The target is the UPF0235 protein BN140_2307 from Methanomicrobiales, or possibly one domain of it. Its site is a patch formed by two helical stretches and the loops beside them.

Target sequence: MESYADAVTETGSGVTILLDVTAGARRTSFPAGYNEWRKSIRCQVAAPAVDGKANRAIIDLIAETFGVSRADVSIISGHTSTSKTVAISGLSKPEILKLLSASGA

The binder is a 113-residue nanobody (VHH), starting from: DVQLQASGGGSVQAGGSLRLSCVASQNISEFKWMGWYRQVPGSQRERVALIGGDFVIYAGSVEGRFTISRDNAKNSIYLQMNNLKPEDSAVYYCRALKKGAYWGQGTQVTVSS

Modelled complex:
Amino acid sequence: MESYADAVTETGSGVTILLDVTAGARRTSFPAGYNEWRKSIRCQVAAPAVDGKANRAIIDLIAETFGVSRADVSIISGHTSTSKTVAISGLSKPEILKLLSASGA
Amino acid sequence: DVQLQASGGGSVQAGGSLRLSCVASQNISEFKWMGWYRQVPGSQRERVALIGGDFVIYAGSVEGRFTISRDNAKNSIYLQMNNLKPEDSAVYYCRALKKGAYWGQGTQVTVSS
Repeated sequence: MESYADAVTETGSGVTILLDVTAGARRTSFPAGYNEWRKSIRCQVAAPAVDGKANRAIIDLIAETFGVSRADVSIISGHTSTSKTVAISGLSKPEILKLLSASGA
Repeated sequence: DVQLQASGGGSVQAGGSLRLSCVASQNISEFKWMGWYRQVPGSQRERVALIGGDFVIYAGSVEGRFTISRDNAKNSIYLQMNNLKPEDSAVYYCRALKKGAYWGQGTQVTVSS
């Protein structure tokens, strides 16, 4: 049974989420599955991994999925890595988990 | 694509009530969530309430006063706004997420003291 909870950590102003990112994918998709070994949520963006394009697409996709503004979303680690940590302000962990379950299969 | 049409805005005195409606052009059971946002001039749009299949999320400033609901048969969501305050004055927007996010047109809510 899949559990996103281990990828989501409560912070003082929101949450952080661990992502396993595929750039240059055929389709943009989030959540796109769960990596149990890395405790991370798969994320696919069509944008290529060049000149920050994939990172901007990830921020847009995350903000859209959770119904927050781009200003509420930042990549706090893994800028050049497929393993990324994203901070989201303005939502609690239970709210994030509810939105993830509505967005996933 | 998805079209969203919001209505029900208007003017009311503080303490009053209004009910907003948003009608979608597609079956709303297909959406991941729908919701209401509001914007005052010079500020970002802020989330007011979201509704999904089995959850509701409210902004702290409206919890206990506003109620979001959905009617799948009418392809609509609603926002019942009670005990309105002047700081609730804003343009209210309906939003829906399917594969991407869609915005409706705004409806003005004005609360006078």

Nothing here is measured in a lab: the structures are computed, and each outcome is a model's judgement of the predicted interface. Numbering runs sequentially along each chain and follows no antibody scheme.

The target's helices contribute Glu64, Thr65 and Phe66, along with Glu95, Lys98, Leu99, Ala102 and Ser103. Its loops add Gly67, Val68, Gly90 and Leu91. In the starting complex, the binder's Trp33, Tyr37 and Arg47 hydrogen-bond to the target backbone at Thr65, Gly67 and Gly90, respectively. CDR1 and CDR2 cover the helix around target Leu99, while CDR3 lies against target Glu64 and Thr65. Each mutant is made from the best design so far and compared with it, beginning with the starting sequence.

With proline in place of Ile57 in CDR2, the binder is far less likely to bind, by the model. Isoleucine rests against target Glu95 and Leu99, whereas the mutant cannot be placed reliably at all. Proline has less reach and no backbone NH, so it may both give up this packing and distort the local chain.

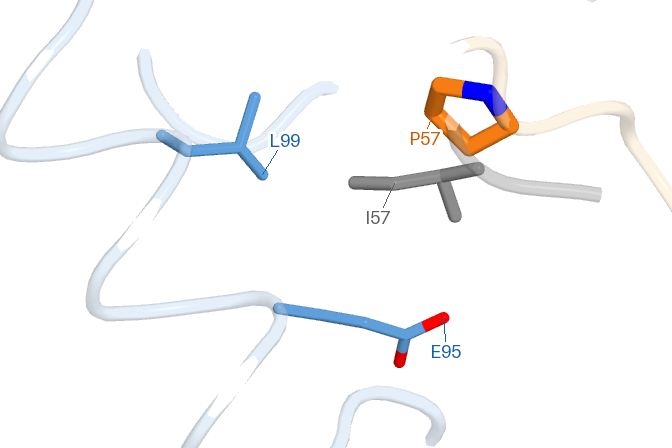
Proline in place of binder Ile57 near target Glu95 and Leu99, with the old side chain gray, the new one orange and target residues blue. Only one of the repeated predictions is pictured each time, with dashes for its possible hydrogen bonds; the description keeps to bonds found in a majority of the models.

Arginine in place of Lys32 in CDR1, together with tyrosine in place of Phe55 in CDR2, leaves predicted binding about the same. Lysine lies against target Ser103, while arginine instead hydrogen-bonds to the backbone of target Phe30 and Leu99. Tyrosine keeps the ring's contacts with target Lys98 and Leu99 but loses Ala102. A gain may be offsetting a loss, and the starting design stays.

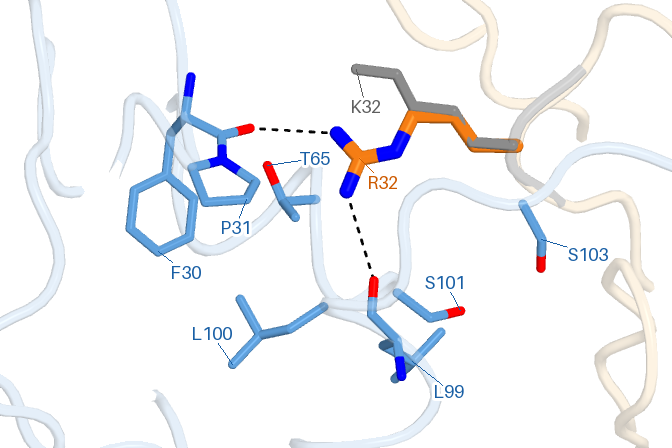
Arginine in place of binder Lys32, with target residues including Phe30, Leu99 and Ser103.

The mutant with isoleucine in place of Arg95 in CDR3 is expected to be a much weaker binder. The arginine only grazes target Glu64 and Gly67, yet without it the model finds no dependable arrangement of the complex. Such light contact does not explain the loss. The positive charge may complement Glu64, or the side chain may support the binder's own structure.

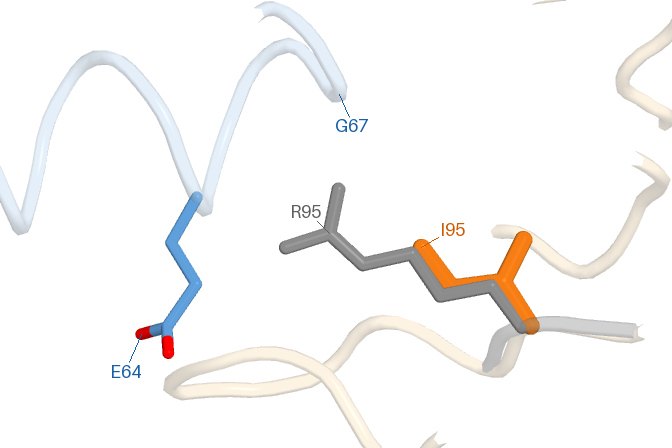
Isoleucine in place of binder Arg95, overlaid on the earlier pose beside target Glu64 and Gly67.

Pairing arginine in place of Lys32 with proline in place of Phe55 makes binding far less likely, by the model. No trustworthy pose remains to show what becomes of the contacts with target Lys98, Leu99, Ala102 and Ser103. Since the same arginine is tolerated alongside tyrosine, suspicion falls on proline, which removes an aromatic face and constrains CDR2.

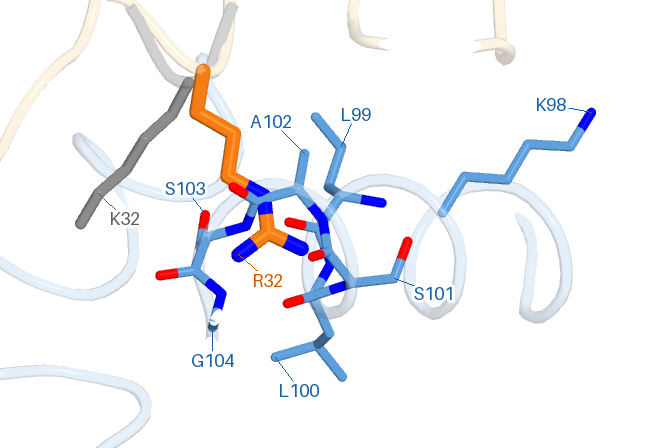
Arginine in place of binder Lys32, overlaid on the earlier pose near target Lys98, Leu99, Ala102 and Ser103.

Aspartate in place of Glu30 in CDR1 and serine in place of Ala101 in CDR3 give what is expected to be a stronger binder. Neither acid at position 30 makes lasting contact with the target. Serine sits against target Glu64 as alanine does, and its backbone now forms a hydrogen bond to that residue. The bond may help, but the pair does not reveal which change matters. Both are carried forward.

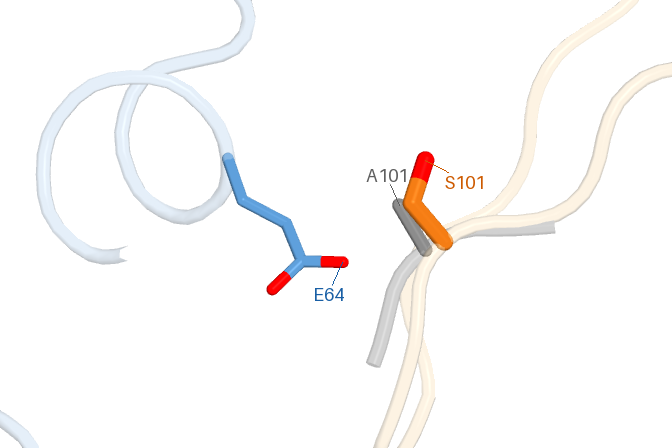
Serine in place of binder Ala101, next to target Glu64.

On that background, arginine in place of Lys32 alone makes the design more likely to bind, by the model. It preserves lysine's contact with target Ser103 and adds a hydrogen bond to the backbone of target Phe30. The longer side chain, tipped with several hydrogen-bond donors, plausibly reaches a carbonyl that lysine misses. This becomes the best design so far.

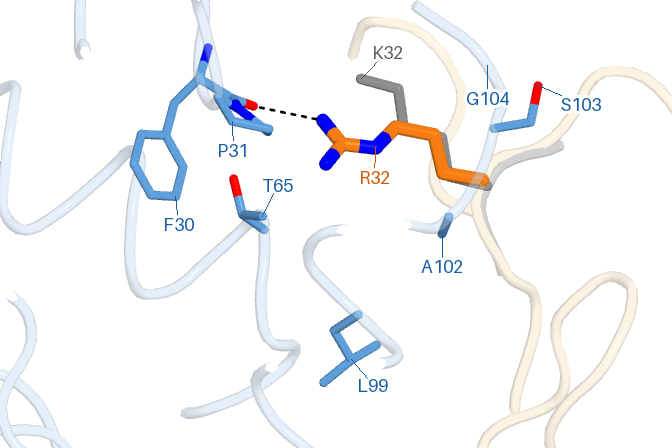
Arginine in place of binder Lys32, with target residues including Phe30, Ala102 and Ser103.

Threonine in place of Ser29 in CDR1 is expected to bind about as well as before. Serine has no regular partner on the target, and threonine merely brushes target Gly104. An extra methyl group at the edge of the interface seems to matter little, and serine stays.

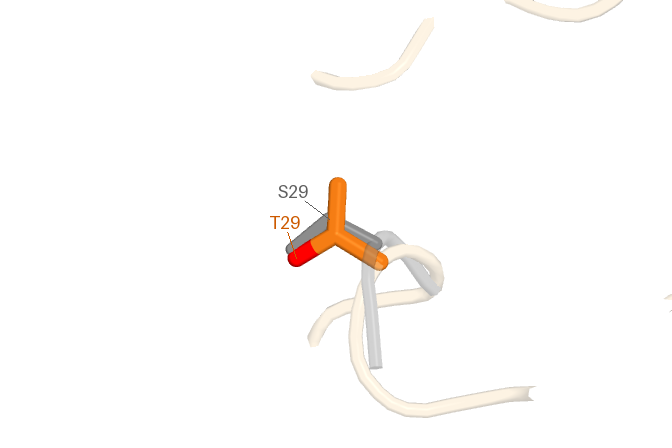
Threonine in place of binder Ser29, with no target residue close enough to be drawn.

A much weaker binder is expected with proline in place of Val56 in CDR2. Valine makes no consistent target contact, but the mutant has no convincing docked position. The effect is probably indirect: position 56 lies between the binder's Phe55 and Ile57, and proline could disturb the backbone that presents both to the target helix.

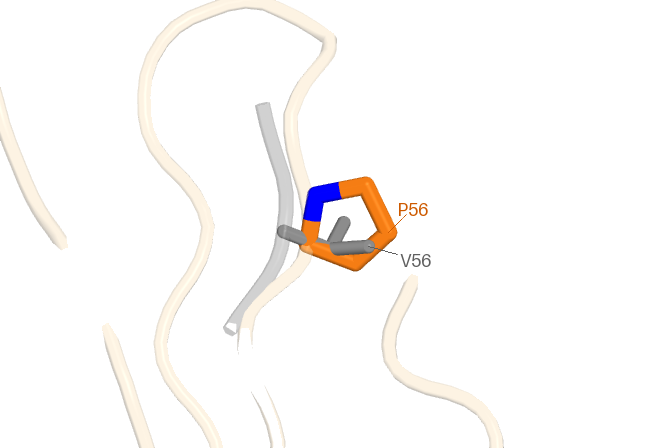
Proline in place of binder Val56, overlaid on the earlier pose, with no target residue near enough to be drawn.

By the model, threonine in place of Arg95 leaves the binder far less likely to bind. Arginine's faint contacts with target Glu64 and Gly67 disappear, and threonine makes none that persist. A small polar residue thus fares poorly, as hydrophobic isoleucine does, suggesting that arginine's length or charge matters more than its contacts indicate.

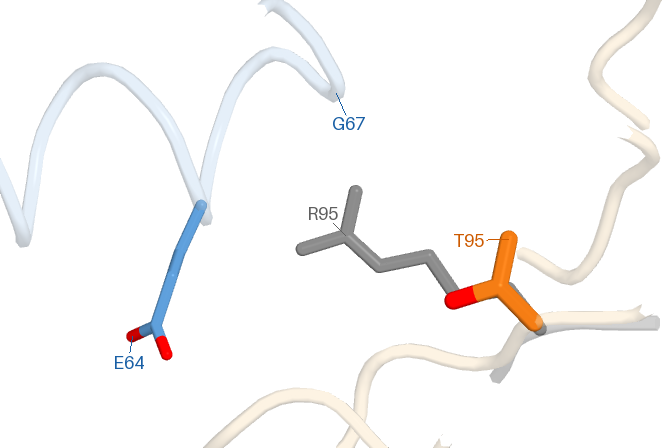
Threonine in place of binder Arg95, with target Glu64 and Gly67.

Tyrosine in place of Phe31 in CDR1, combined with serine in place of Gly100 in CDR3, is expected to make a far weaker binder. Phenylalanine has no stable target contact and glycine only skims target Glu64, yet the mutant's placement becomes uncertain. Either change might upset a loop, by burying a hydroxyl or by restricting a flexible turn, but the contacts do not identify a cause.

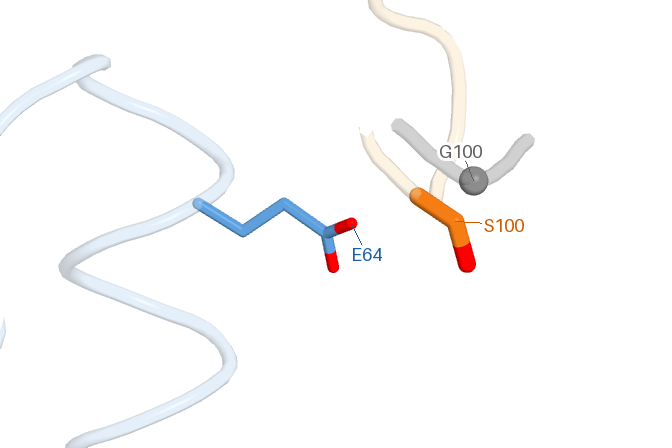
Serine in place of binder Gly100, overlaid on the earlier pose near target Glu64.

Threonine in place of Ser29 and alanine in place of Ser101 leave the design about as likely to bind, by the model. Position 29 stays clear of the target. Alanine retains both the packing and the backbone hydrogen bond with target Glu64, so neither requires serine's hydroxyl. This casts doubt on serine as the source of the earlier gain with Asp30. The best design so far still keeps both serines.

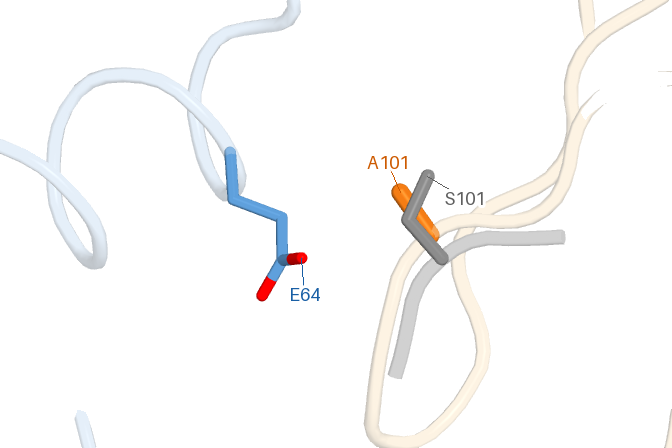
Alanine in place of binder Ser101, beside target Glu64.

Taken alone, tyrosine in place of Phe55 is expected to give a weaker binder. The ring again holds on to target Lys98 and Leu99 and loses Ala102. The added hydroxyl may suit this largely nonpolar stretch of helix poorly. That fits the idea that tyrosine cancels the benefit of Arg32 when the two arrive together.

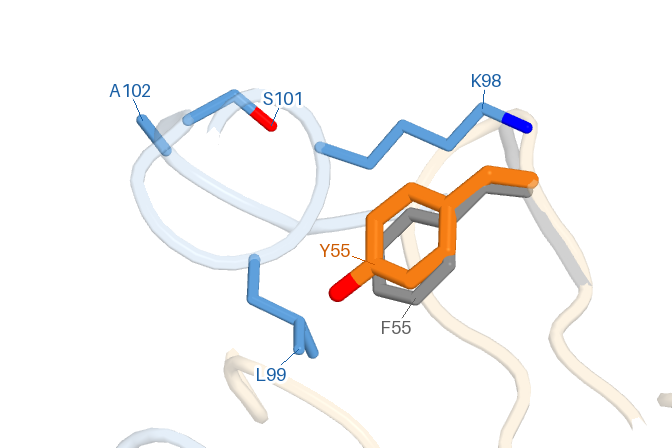
Tyrosine in place of binder Phe55, with target Lys98, Leu99, Ser101 and Ala102.

The mutant carrying leucine in place of Arg32 and glutamine in place of Arg95 is much less likely to bind, by the model. It yields no reliable complex. Leucine cannot supply Arg32's hydrogen bond to target Phe30, and glutamine removes the positive charge near target Glu64. The other replacements of Arg95 are damaging by themselves, so this result says little about leucine at position 32.

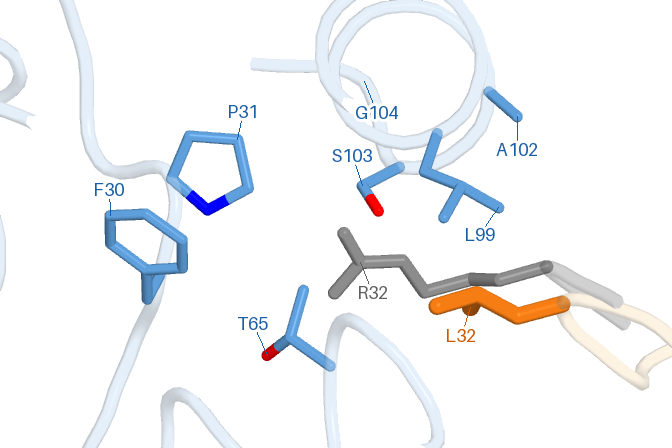
Leucine in place of binder Arg32, with target residues including Phe30, Ala102 and Ser103.

Putting leucine in place of Trp33 in CDR1 makes for a far weaker expected binder. Tryptophan hydrogen-bonds to the backbone of target Thr65 and lies against Gly67 and Leu99, whereas leucine meets only Leu99 and Ala102. The pose shifts: the binder's Arg32 and Tyr37 lose their hydrogen bonds to target Phe30 and Gly67, and its Arg47 leaves target Leu91. The broad indole ring and its NH appear to anchor the whole arrangement.

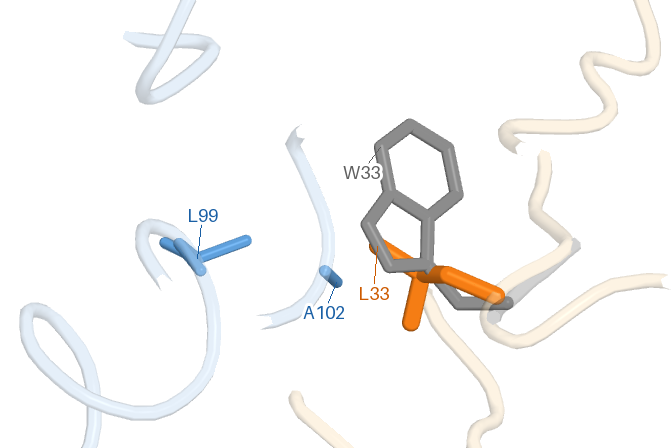
Leucine in place of binder Trp33 near target Leu99 and Ala102, with the old binder overlaid on the new pose.

Histidine in place of Tyr58 in CDR2 makes no real difference to predicted binding. Tyrosine has only a glancing contact with target Glu95, and the smaller ring loses it. That contact evidently adds little, and the change is not kept.

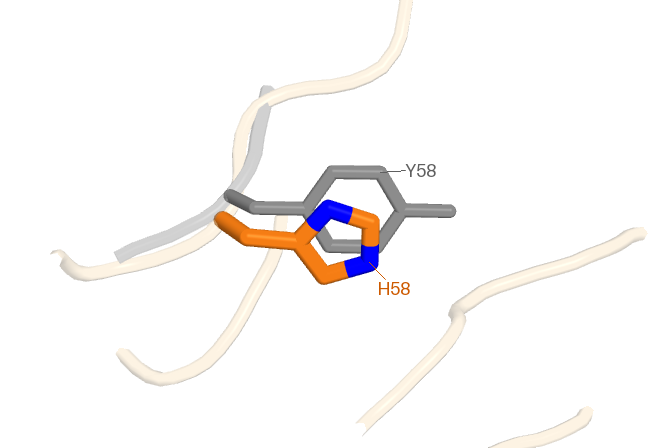
Histidine in place of binder Tyr58, with no target residue close enough to be drawn.

With serine in place of Phe31 and valine in place of Ile57, the model finds binding far less likely. Position 31 remains away from the target. Valine, one carbon shorter than isoleucine, still meets target Glu95 but no longer Leu99, and the binder's Arg47 loses target Leu91. Thinner hydrophobic packing could be responsible, as could a CDR1 less well supported without its aromatic ring.

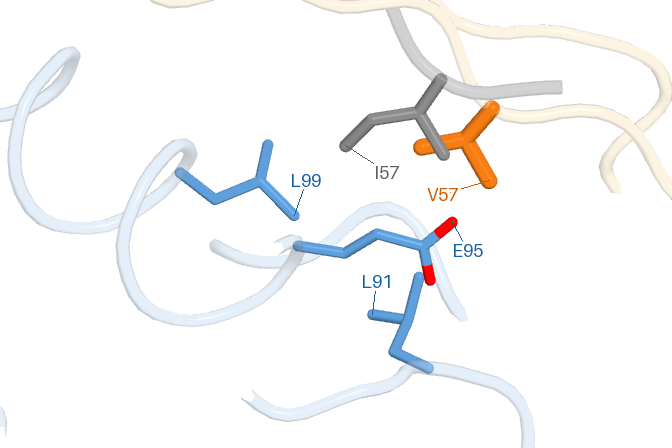
Valine in place of binder Ile57, with target Leu91, Glu95 and Leu99.

In CDR3, phenylalanine in place of Leu97 plus aspartate in place of Ser101 is expected to produce a weaker binder. Phenylalanine covers target Glu64 and Thr65 as leucine does. Aspartate gives up the packing and backbone hydrogen bond with Glu64 and brings a negative charge close to it. Repulsion is the likelier explanation, although the bulkier ring is not tested separately.

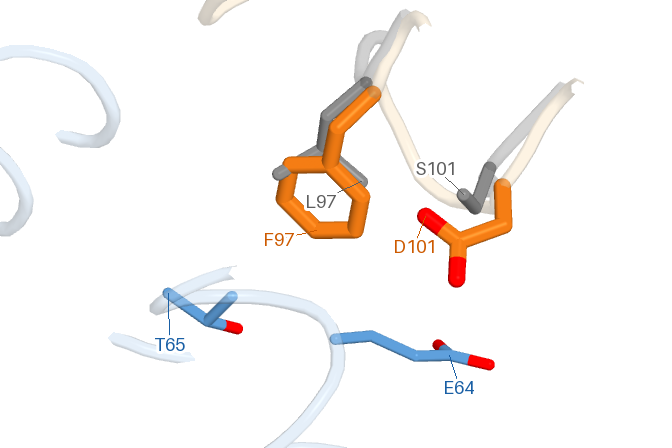
Phenylalanine in place of binder Leu97 and aspartate in place of Ser101, with target Glu64 and Thr65.

Isoleucine in place of Arg32, with proline in place of Gly52 in CDR2, is expected to be a stronger binder. Isoleucine forgoes the hydrogen bond to target Phe30 and nestles against Ala102 as well as Ser103. Proline reaches target Leu99, where glycine has no lasting contact. The binder's Phe55 trades target Leu99 and Ala102 for Glu95, and its Arg47 loses Leu91. New nonpolar packing, and perhaps a stiffer CDR2, may outweigh the losses, though neither change can be credited alone. Both are kept.

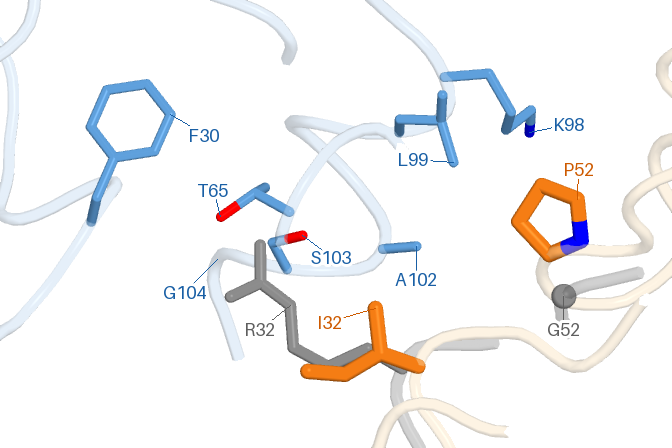
Isoleucine in place of binder Arg32 and proline in place of Gly52, with target residues including Lys98, Leu99, Ala102 and Ser103.

That mutant is the best design overall, differing from the start by Asp30, Ile32, Pro52 and Ser101. Its interface is predicted with confidence, and it is expected to be a much stronger binder than the starting nanobody.

Final sequence: DVQLQASGGGSVQAGGSLRLSCVASQNISDFIWMGWYRQVPGSQRERVALIPGDFVIYAGSVEGRFTISRDNAKNSIYLQMNNLKPEDSAVYYCRALKKGSYWGQGTQVTVSS

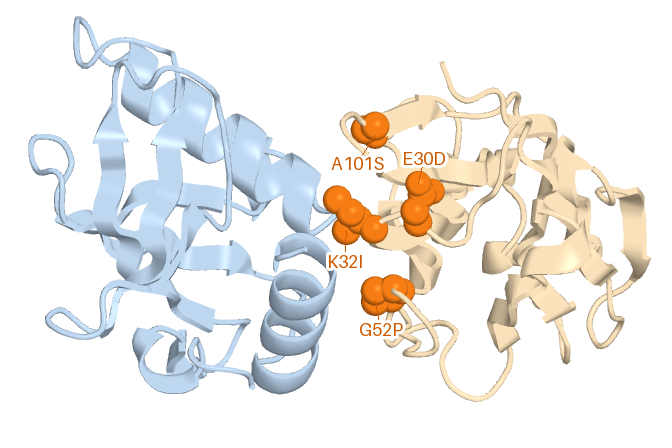
The final complex, with the target pale blue, the binder pale orange and side chains that differ from the start as orange spheres.

Against this target, the predictions favor nonpolar cover for the helix from Glu95 to Ser103, supplied by the binder's Ile32, Trp33, Pro52, Phe55 and Ile57. Position 32 can also serve through arginine's hydrogen bonding. Tryptophan at 33 combines packing with a bond to the backbone of target Thr65, while framework Tyr37 and Arg47, neither of them varied, bond to the backbone of target Gly67 and Gly90. Around target Glu64, the predictions favor keeping Arg95 and Leu97, with a small uncharged residue at 101.

The changes to avoid are replacing Trp33 or Arg95, adding a hydroxyl to Phe55, and putting proline at 56 or 57, even though the best design carries one at 52. Proline at 55, valine at 57, an acid at 101 and changes to Phe31 or Gly100 also call for caution, although each is seen only alongside another change. Positions 29 and 58 tolerate the conservative changes tried.